Researcher: The target is the flavin prenyltransferase UbiX from Bacillota: MKKRLIVGVSGASGAPLALKLLKELKKVADVESHLVITHGGELTIEEECGMSLNQFCSYADVCYNNNNIGATLASGTYKTLGMVVCPCSMKTVAGIAHGYSDNLLLRAADVALKEQRKLVLVTRESPLSKIHLDNMAYLAGIPNVFIMPPVISYYSQPKTLADVEQQIVGRILDRFDIDAGLKRWNPHG

The starting nanobody, numbered sequentially, is: QVQLQESGGGLVQAGGSLRLSCAASGSLSIFGIVGWYRQAPGKQRELVAVIIDIYIDYADSVKGRFTISRDNAKNTVYLQMDSLRPEDTAVYYCNAKERGLNLPEYWGQGTQVTVSS

Modelled complex:
């Protein structure tokens, strides 16, 4: 009955965006969040959100151990809307681009590719190297893969960091047809 | 058609060191992933170490003791194994995969490492 969205968190700055994403998903009655966090993601959660892994995981409906490669997310027969990796580190981009599936987060991304489900990568890195750009360009050429760096938009006239985060998360969820109150640009009122 | 050939295996006492080499018959630069796996008798083949672009991962059981490296000028991948233990006894295989998804994966024939107590 409930639709499932896989949320991956890897070791790039932006753990608060993942937290906001999970909180918005809690408000959506027909969607379950399924969370997988890399070791690097655990470190950034503690540093940037000021909370323990257990506290962070409480915002998800189901939380998985990234070392459990045999979890249900690793099976293509476990139906999902797809996957968002937020934030997505350049190491994770490289793993996905090369088909390296040695942990659950990477395996879940591989399943999304194989099953032709949506895969949204919230890529956070600056500056970007040629290696980073090549891997992202390769992935961007695959159907249903979206490279979505957390770019600030001033059209909504954000006043706070929370406003910026809401807009970014809203655009991410929009790729899965989940309306989180995204302020849409309307030039005529 | 690229071939991988391992060398450097052998018998060593616990606490000793070995350096494995994997020579590629062509340019190593075509590979996005290079790595080492091992298989002990009666067990499944397991990852030991891997290089993905510039990123390196190790199995937990070998962290701090083993070091993977690549020398593109010599078309060779190395595995330096220090502080060897009897449980490191296995056939070690070199592995490489071309850049991208669904591209050819290559395996060497393996080299035996035996660590005596």
């Amino acid at each position: 009955m409930k639709k499932r969205l896989i949320v991956g968190v890897s070791g790039a700055s932006g753990a608060p965006l993942a937290l906001k994403l999970l909180k918005e998903l809690k408000k959506v009655a027909d969607v379950e969040s399924h969370l997988v966090i890399t070791h690097g993601g655990e470190l950034t959660i503690e540093e940037e959100c000021g909370m323990s892994l257990n506290q962070f995981c409480s915002y998800a409906d189901v939380c998985y151990n990234n070392n459990n490669i045999g979890a249900t997310l690793a099976s293509g027969t476990y139906k999902t809307l797809g996957m968002v990796v937020c934030p997505c580190s350049m190491k994770t981009v490289a793993g996905i681009a090369h088909g390296y599936s040695d942990n659950l987060l990477l395996r879940a991304a591989d399943v999304a590719l194989k099953e032709q489900r949506k895969l949204v990568l919230v890529t956070r890195e600056s500056p970007l190297s040629k290696i980073h750009l090549d891997n992202m360009a390769y992935l961007a050429g695959i159907p249903n893969v979206f490279i979505m760096p957390p770019v600030i938009s001033y059209y909504s006239q954000p006043k706070t960091l929370a406003d910026v985060e809401q807009q970014i998360v809203g655009r991410i969820l929009d790729r899965f047809d989940i309306d989180a109150g995204l302020k849409r640009w309307n030039p005529h009122g | 058609q690229v071939q991988l050939q391992e060398s450097g295996g052998g018998l060593v006492q616990a606490g000793g060191s070995l350096r494995l080499s994997c020579a590629a018959s062509g340019s190593l630069s075509i590979f996005g992933i290079v790595g080492w796996y091992r298989q002990a008798p009666g067990k499944q083949r397991e990852l030991v170490a891997v290089i993905i672009d510039i990123y390196i991962d190790y199995a937990d059981s070998v962290k701090g003791r083993f070091t993977i490296s690549r020398d593109n000028a010599k078309n060779t991948v190395y595995l330096q194994m220090d502080s060897l233990r009897p449980e490191d006894t296995a056939v070690y295989y070199c592995n490489a995969k071309e850049r991208g998804l669904n591209l050819p994966e290559y395996w060497g024939q393996g080299t035996q490492v035996t660590v005596s107590s």

Modeller: All structures and outcomes here are computed predictions, not measurements.

Researcher: Would a mutant with p.Ile54Tyr and p.Gly100Tyr outcompete the starting design?

Modeller: Yes, it is predicted to, so both substitutions are kept. In CDR2, Ile54 only grazes target Ile131, whereas tyrosine packs against it and hydrogen-bonds to target His132. In CDR3, tyrosine turns glycine's faint contacts into packing against target Ala97, His98, Asn135 and Tyr138, with hydrogen bonds to His98, Asn135 and the Asp134 backbone. Both rings plausibly fill unused space.

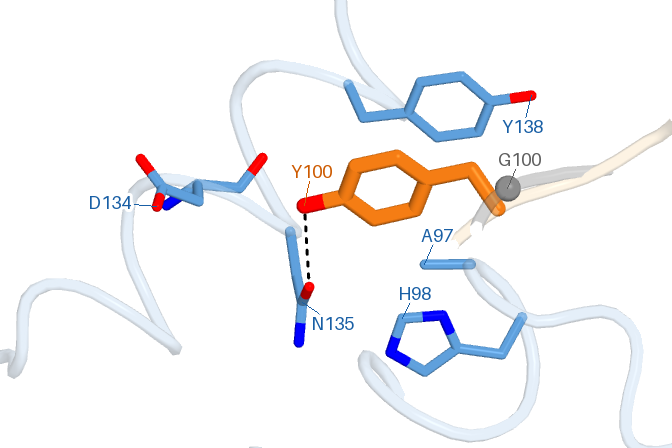
The p.Gly100Tyr substitution beside target Ala97, His98, Asp134, Asn135 and Tyr138, with the old residue gray, the new orange and the target blue. Dashes in these pictures mark polar contacts in a single prediction; the text goes by what most predictions agree on, which may be fewer bonds.

Researcher: Would you expect p.Tyr54Glu with p.Tyr100Lys to loosen the hold?

Modeller: Yes, the modelled hold loosens greatly. Glutamate keeps the bond to target His132 but loses the packing on Ile131, and lysine retains only target Tyr138. Flexible, charged chains seem poor replacements for these broad rings.

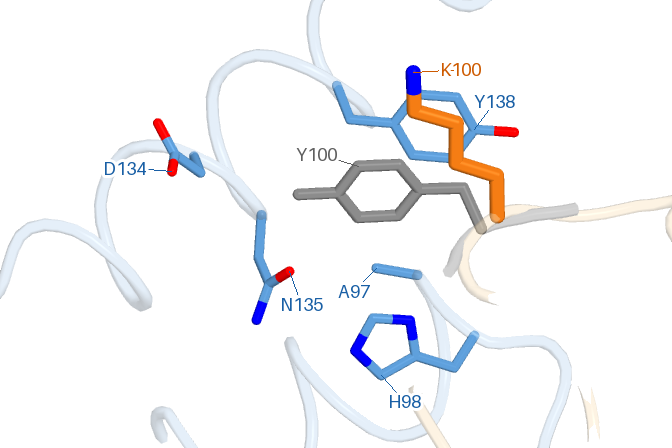
The p.Tyr100Lys substitution near target His98 and Tyr138.

Researcher: Is p.Gly32Ala with p.Arg99Lys a downgrade from the best design so far?

Modeller: No, it is a predicted upgrade, and both carry forward. Alanine's methyl lets CDR1 rest against target His98, which glycine hardly reaches. Meanwhile, CDR3's Lys99 touches that histidine less than arginine does, and binder Tyr100 loses target Asn135. The methyl may drive the gain, but it isn't tested alone.

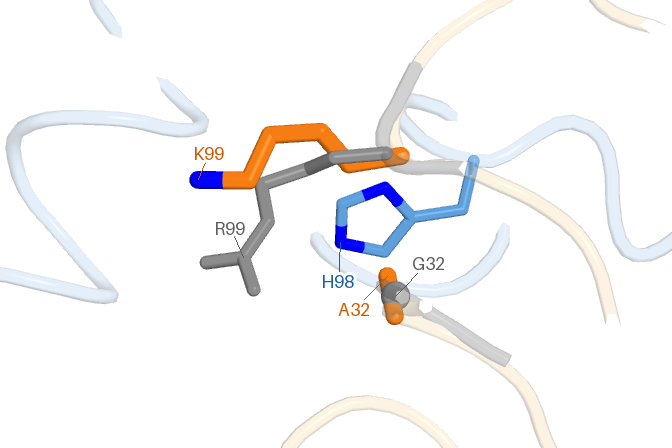
The p.Gly32Ala and p.Arg99Lys substitutions around target His98.

Researcher: How should p.Tyr55Leu with p.Tyr100Lys rank against the best design so far?

Modeller: Far below it in predicted binding, with no reliable placement on the target. CDR2's Tyr55 lies against target Met90, Lys91 and Ala94 and hydrogen-bonds to His132, a bond leucine's side chain cannot make. The CDR3 ring goes too, so either loss could be responsible.

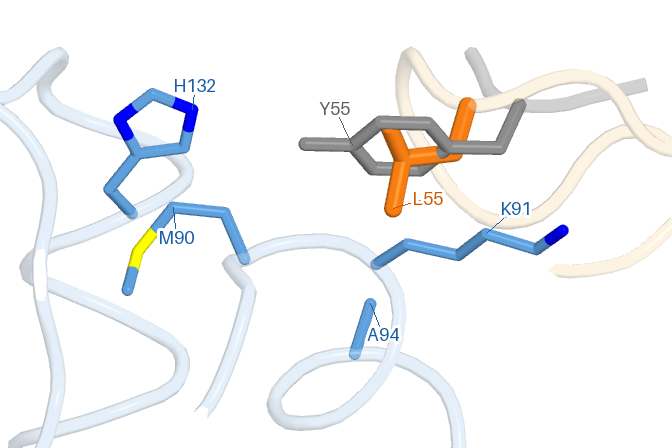
The p.Tyr55Leu substitution near target Met90, Lys91, Ala94 and His132.

Researcher: Are p.Ile33Val, p.Asp53Asn and p.Tyr55Arg together likely to hurt the interaction?

Modeller: Yes, severely in the prediction, which leaves the binder's position uncertain. Valine shortens CDR1's contact residue facing target His98 and Tyr100. Asparagine removes the charge from CDR2's Asp53, which hydrogen-bonds to target His98 and Asn135. Arginine could also be repelled by target Lys91.

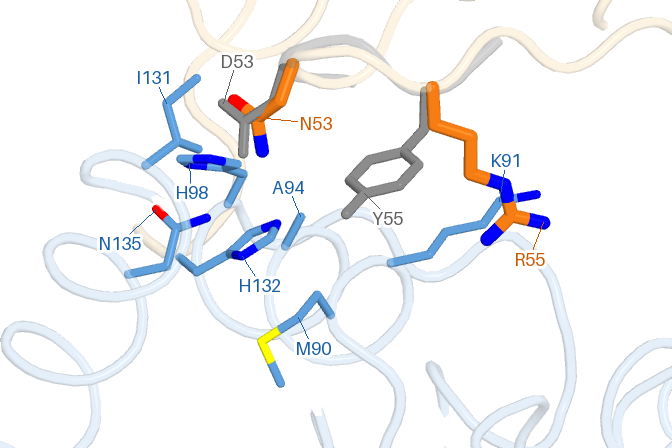
The p.Asp53Asn and p.Tyr55Arg substitutions, laid onto the earlier pose, near target Lys91, His98 and Asn135.

Researcher: Were the binder to carry p.Asp53Tyr and p.Tyr100Met, how would it fare?

Modeller: Far worse, by prediction. Tyr53 still bonds to target His98 and reaches Ala94, but gives up Asn135, while methionine makes no lasting contact. Binder Ile52 and Tyr55 lose target Ala94, and framework Tyr37 and Leu47 now meet target Asp102, suggesting that the nanobody shifts.

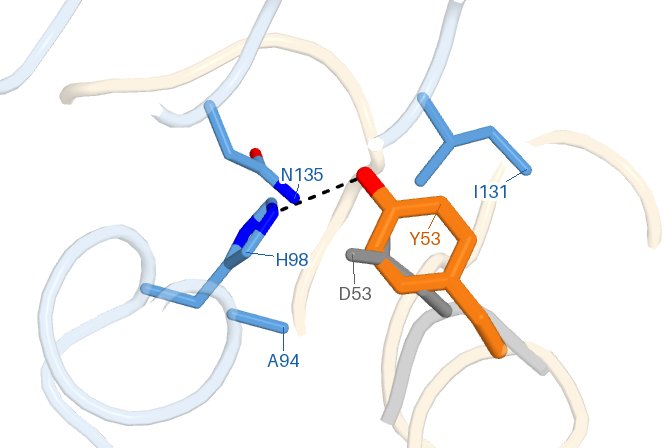
The p.Asp53Tyr substitution among target Ala94, His98, Ile131 and Asn135.

Researcher: Would p.Ala32Ile with p.Asp57Tyr outcompete the best design so far?

Modeller: No, it is expected to lose badly, and no dependable pose emerges. Tyrosine cannot reproduce the salt bridge from CDR2's Asp57 to target Lys91, and isoleucine may be too bulky where alanine meets target His98.

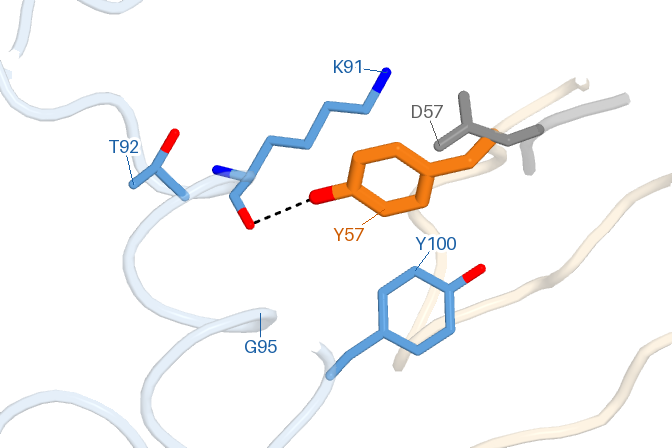
The p.Asp57Tyr substitution near target Lys91, Gly95 and Tyr100.

Researcher: Would p.Asp53Phe with p.Tyr100Arg loosen the hold?

Modeller: Yes, the predicted hold is much weaker, with the docking unresolved. Phenylalanine lacks the polar atoms for aspartate's bonds to target His98 and Asn135, and arginine probably cannot match tyrosine's fit against target Ala97, His98 and Tyr138.

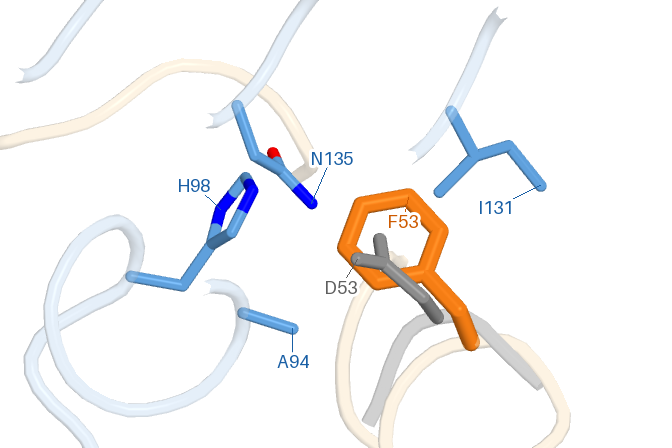
The p.Asp53Phe substitution near target His98, Ile131 and Asn135.

Researcher: Should p.Tyr55Asp, p.Lys99Thr and p.Leu101Ser together be considered a downgrade?

Modeller: Yes, a large predicted one, without a trustworthy pose. Binder Lys99 has little contact to lose, but Tyr55 covers the patch around target Met90, and CDR3's Leu101 packs against target Tyr138. Small polar replacements would presumably leave those surfaces uncovered.

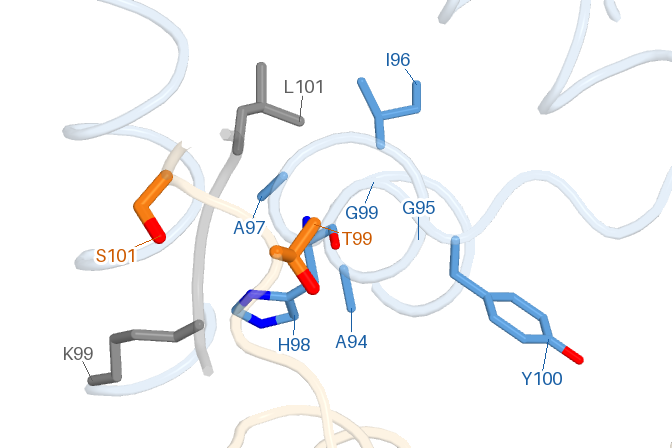
The p.Leu101Ser and p.Lys99Thr substitutions, laid onto the earlier pose, near target Ala97, His98 and Gly99.

Researcher: Where would p.Ile52Pro, p.Lys99Arg and p.Leu101Tyr together rank?

Modeller: Far below the best design so far, as modelled, and the binder's location is unclear. Ile52 sits against target Ala94 and Tyr100, and proline could distort CDR2 there. Tyrosine might crowd target Tyr138. Arginine at 99 is compatible with docking in the starting design, so it seems a lesser suspect.

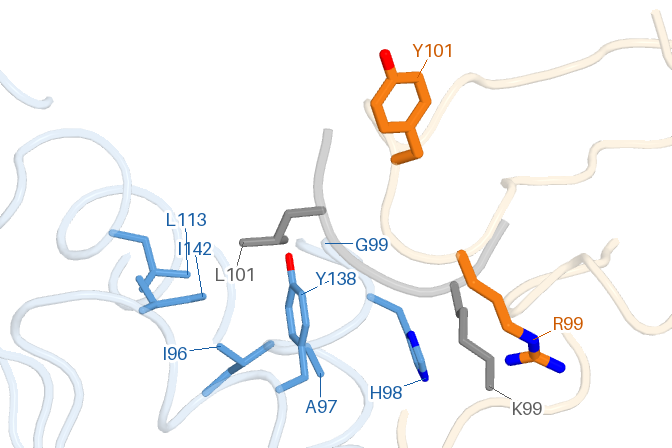
The p.Leu101Tyr and p.Lys99Arg substitutions, laid onto the earlier pose, near target His98, Tyr138 and Ile142.

Researcher: Is p.Ile52Leu with p.Leu101Glu likely to hurt?

Modeller: Yes, the predicted interaction suffers greatly, and no pose is convincing. Leucine changes the branching against target Ala94 and Tyr100, while glutamate brings a charge to the nonpolar contact with target Tyr138.

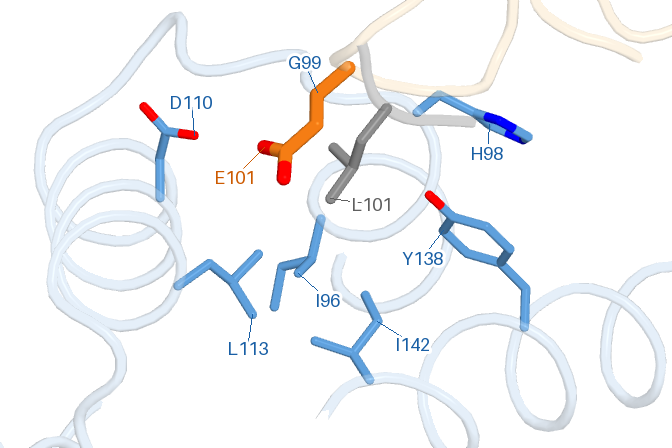
The p.Leu101Glu substitution, laid onto the earlier pose, near target Leu113, Tyr138 and Ile142.

Researcher: How would the binder fare with p.Ile52Leu and p.Leu101Ile?

Modeller: Likely far worse, again with no reliable modelled pose. Both substitutions preserve size and hydrophobicity, so shape may matter. Leu52 is common to this mutant and the previous one, which makes it suspect without isolating it.

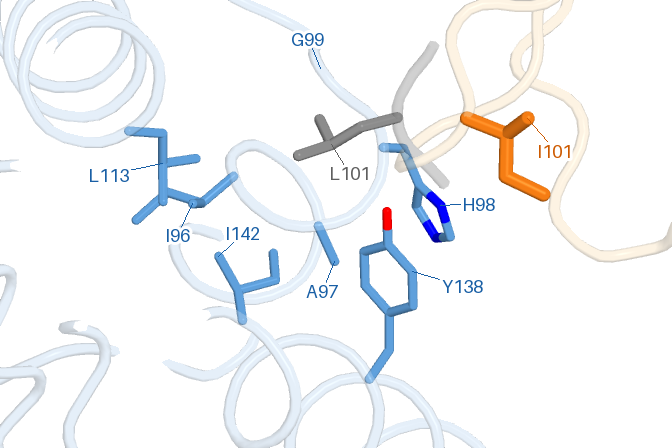
The p.Leu101Ile substitution, laid onto the earlier pose, near target Ala97, Tyr138 and Ile142.

Researcher: Would p.Glu98Gly, p.Leu101Ile and p.Leu103Gly together outcompete the best design so far?

Modeller: Yes, they are predicted to, and all three are kept. Ile101 preserves leucine's packing and backbone hydrogen bond with target Tyr138 and adds a backbone-to-backbone bond with Ala97, although binder Tyr100 loses its bond to target Asp134. Binder positions 98 and 103 make no steady contact before or after, but glycines might let CDR3 settle differently. Ile101 is acceptable here, which points further toward Leu52 as the earlier problem.

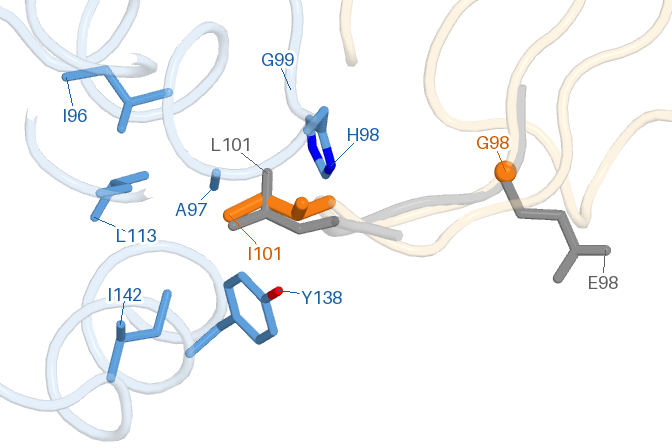
The p.Leu101Ile and p.Glu98Gly substitutions, with target Ala97, His98 and Tyr138.

Researcher: Would you expect p.Lys97Leu with p.Lys99Arg to loosen the hold?

Modeller: Yes, it loosens in the prediction. CDR3's Lys97 hydrogen-bonds to the backbone of target His98, whereas leucine makes no stable contact. Either residue at binder position 99 now packs against that histidine, so the missing bond is the likelier cause.

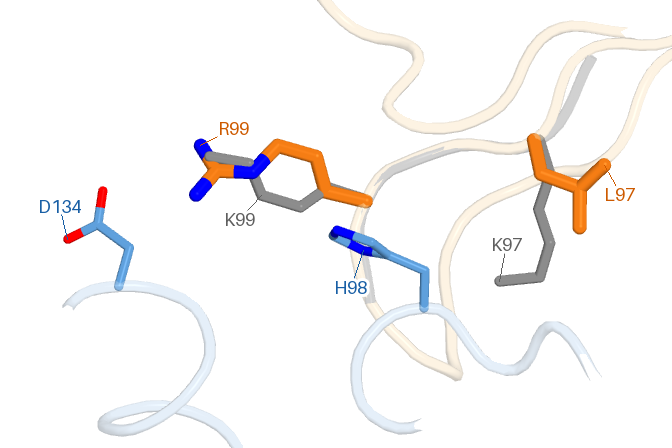
The p.Lys99Arg and p.Lys97Leu substitutions, with target His98 and Asp134.

Researcher: Is p.Val50Phe with p.Lys99Gln a downgrade?

Modeller: Yes, a steep one in the model. Phenylalanine in CDR2 still meets target Tyr100, glutamine still meets target His98, and binder Ile52 even gains contact with that histidine. The contacts don't explain the drop, though the larger ring may fit awkwardly.

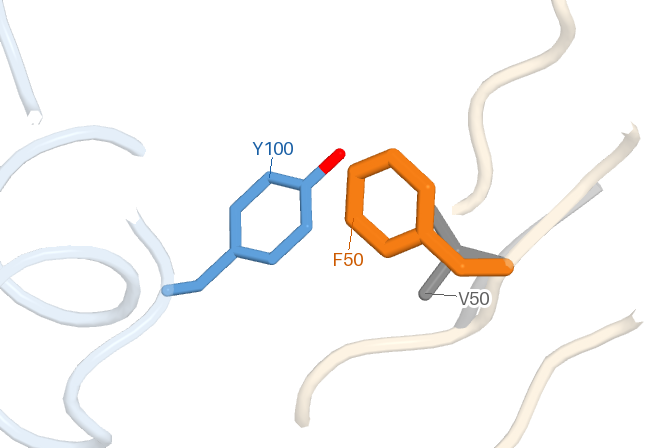
The p.Val50Phe substitution beside target Tyr100.

Researcher: How should p.Asp57Thr with p.Tyr100Glu rank against the best design so far?

Modeller: Below it in predicted binding. Threonine trades the salt bridge with target Lys91 for a hydrogen bond. Glutamate keeps the backbone bond to target His98 and the contact with Tyr138, but no longer packs against Ala97 or His98. Both changes plausibly cost something.

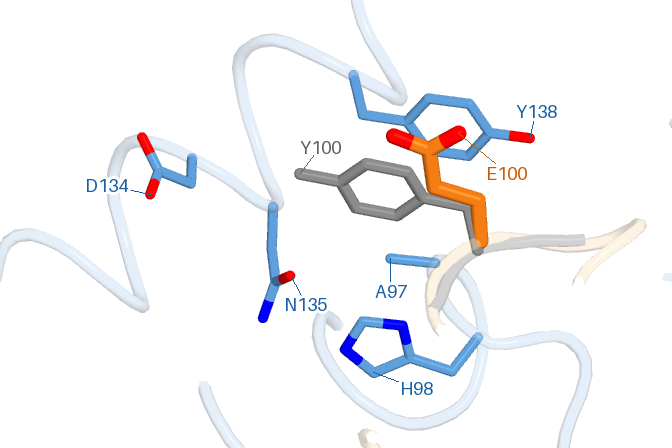
The p.Tyr100Glu substitution near target Ala97, His98 and Tyr138.

Researcher: Which design is best overall, and what does this target want?

Modeller: The best carries p.Gly32Ala, p.Ile54Tyr, p.Glu98Gly, p.Arg99Lys, p.Gly100Tyr, p.Leu101Ile and p.Leu103Gly. It has a confidently modelled interface and is predicted to bind far better than the start: QVQLQESGGGLVQAGGSLRLSCAASGSLSIFAIVGWYRQAPGKQRELVAVIIDYYIDYADSVKGRFTISRDNAKNTVYLQMDSLRPEDTAVYYCNAKGKYINGPEYWGQGTQVTVSS

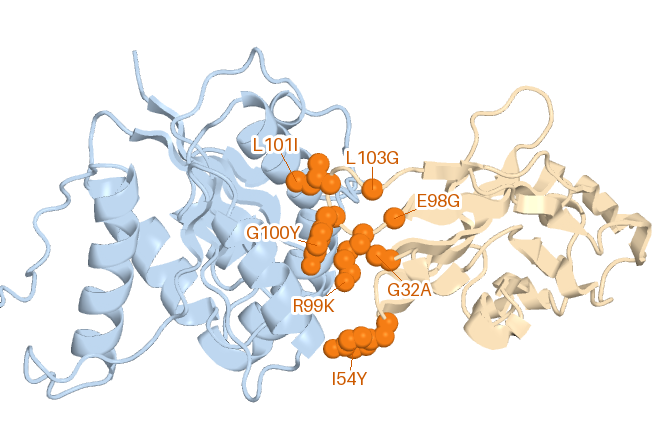
The final complex, with the target pale blue, the binder pale orange and side chains that differ from the start as orange spheres.

Modeller: The predictions favor surrounding target His98, with packing from binder Ala32, Ile33, Lys99 and Tyr100 and hydrogen bonds from Asp53 and Lys97. In CDR2, they favor tyrosines at 54 and 55, which cover nonpolar surface while bonding to target His132, and aspartate at 57 opposite target Lys91. Branched hydrophobic side chains suit the remaining contacts: binder Val50 and Ile52 against target Tyr100, and Ile101 against target Tyr138.

They disfavor replacing the binder's tyrosines at 54, 55 and 100, putting rings at 50, 53 or 57, making 101 small and polar or charged, removing Lys97, or even changing Ile52 to leucine. Every mutant combines substitutions, so these preferences for individual positions remain inferences.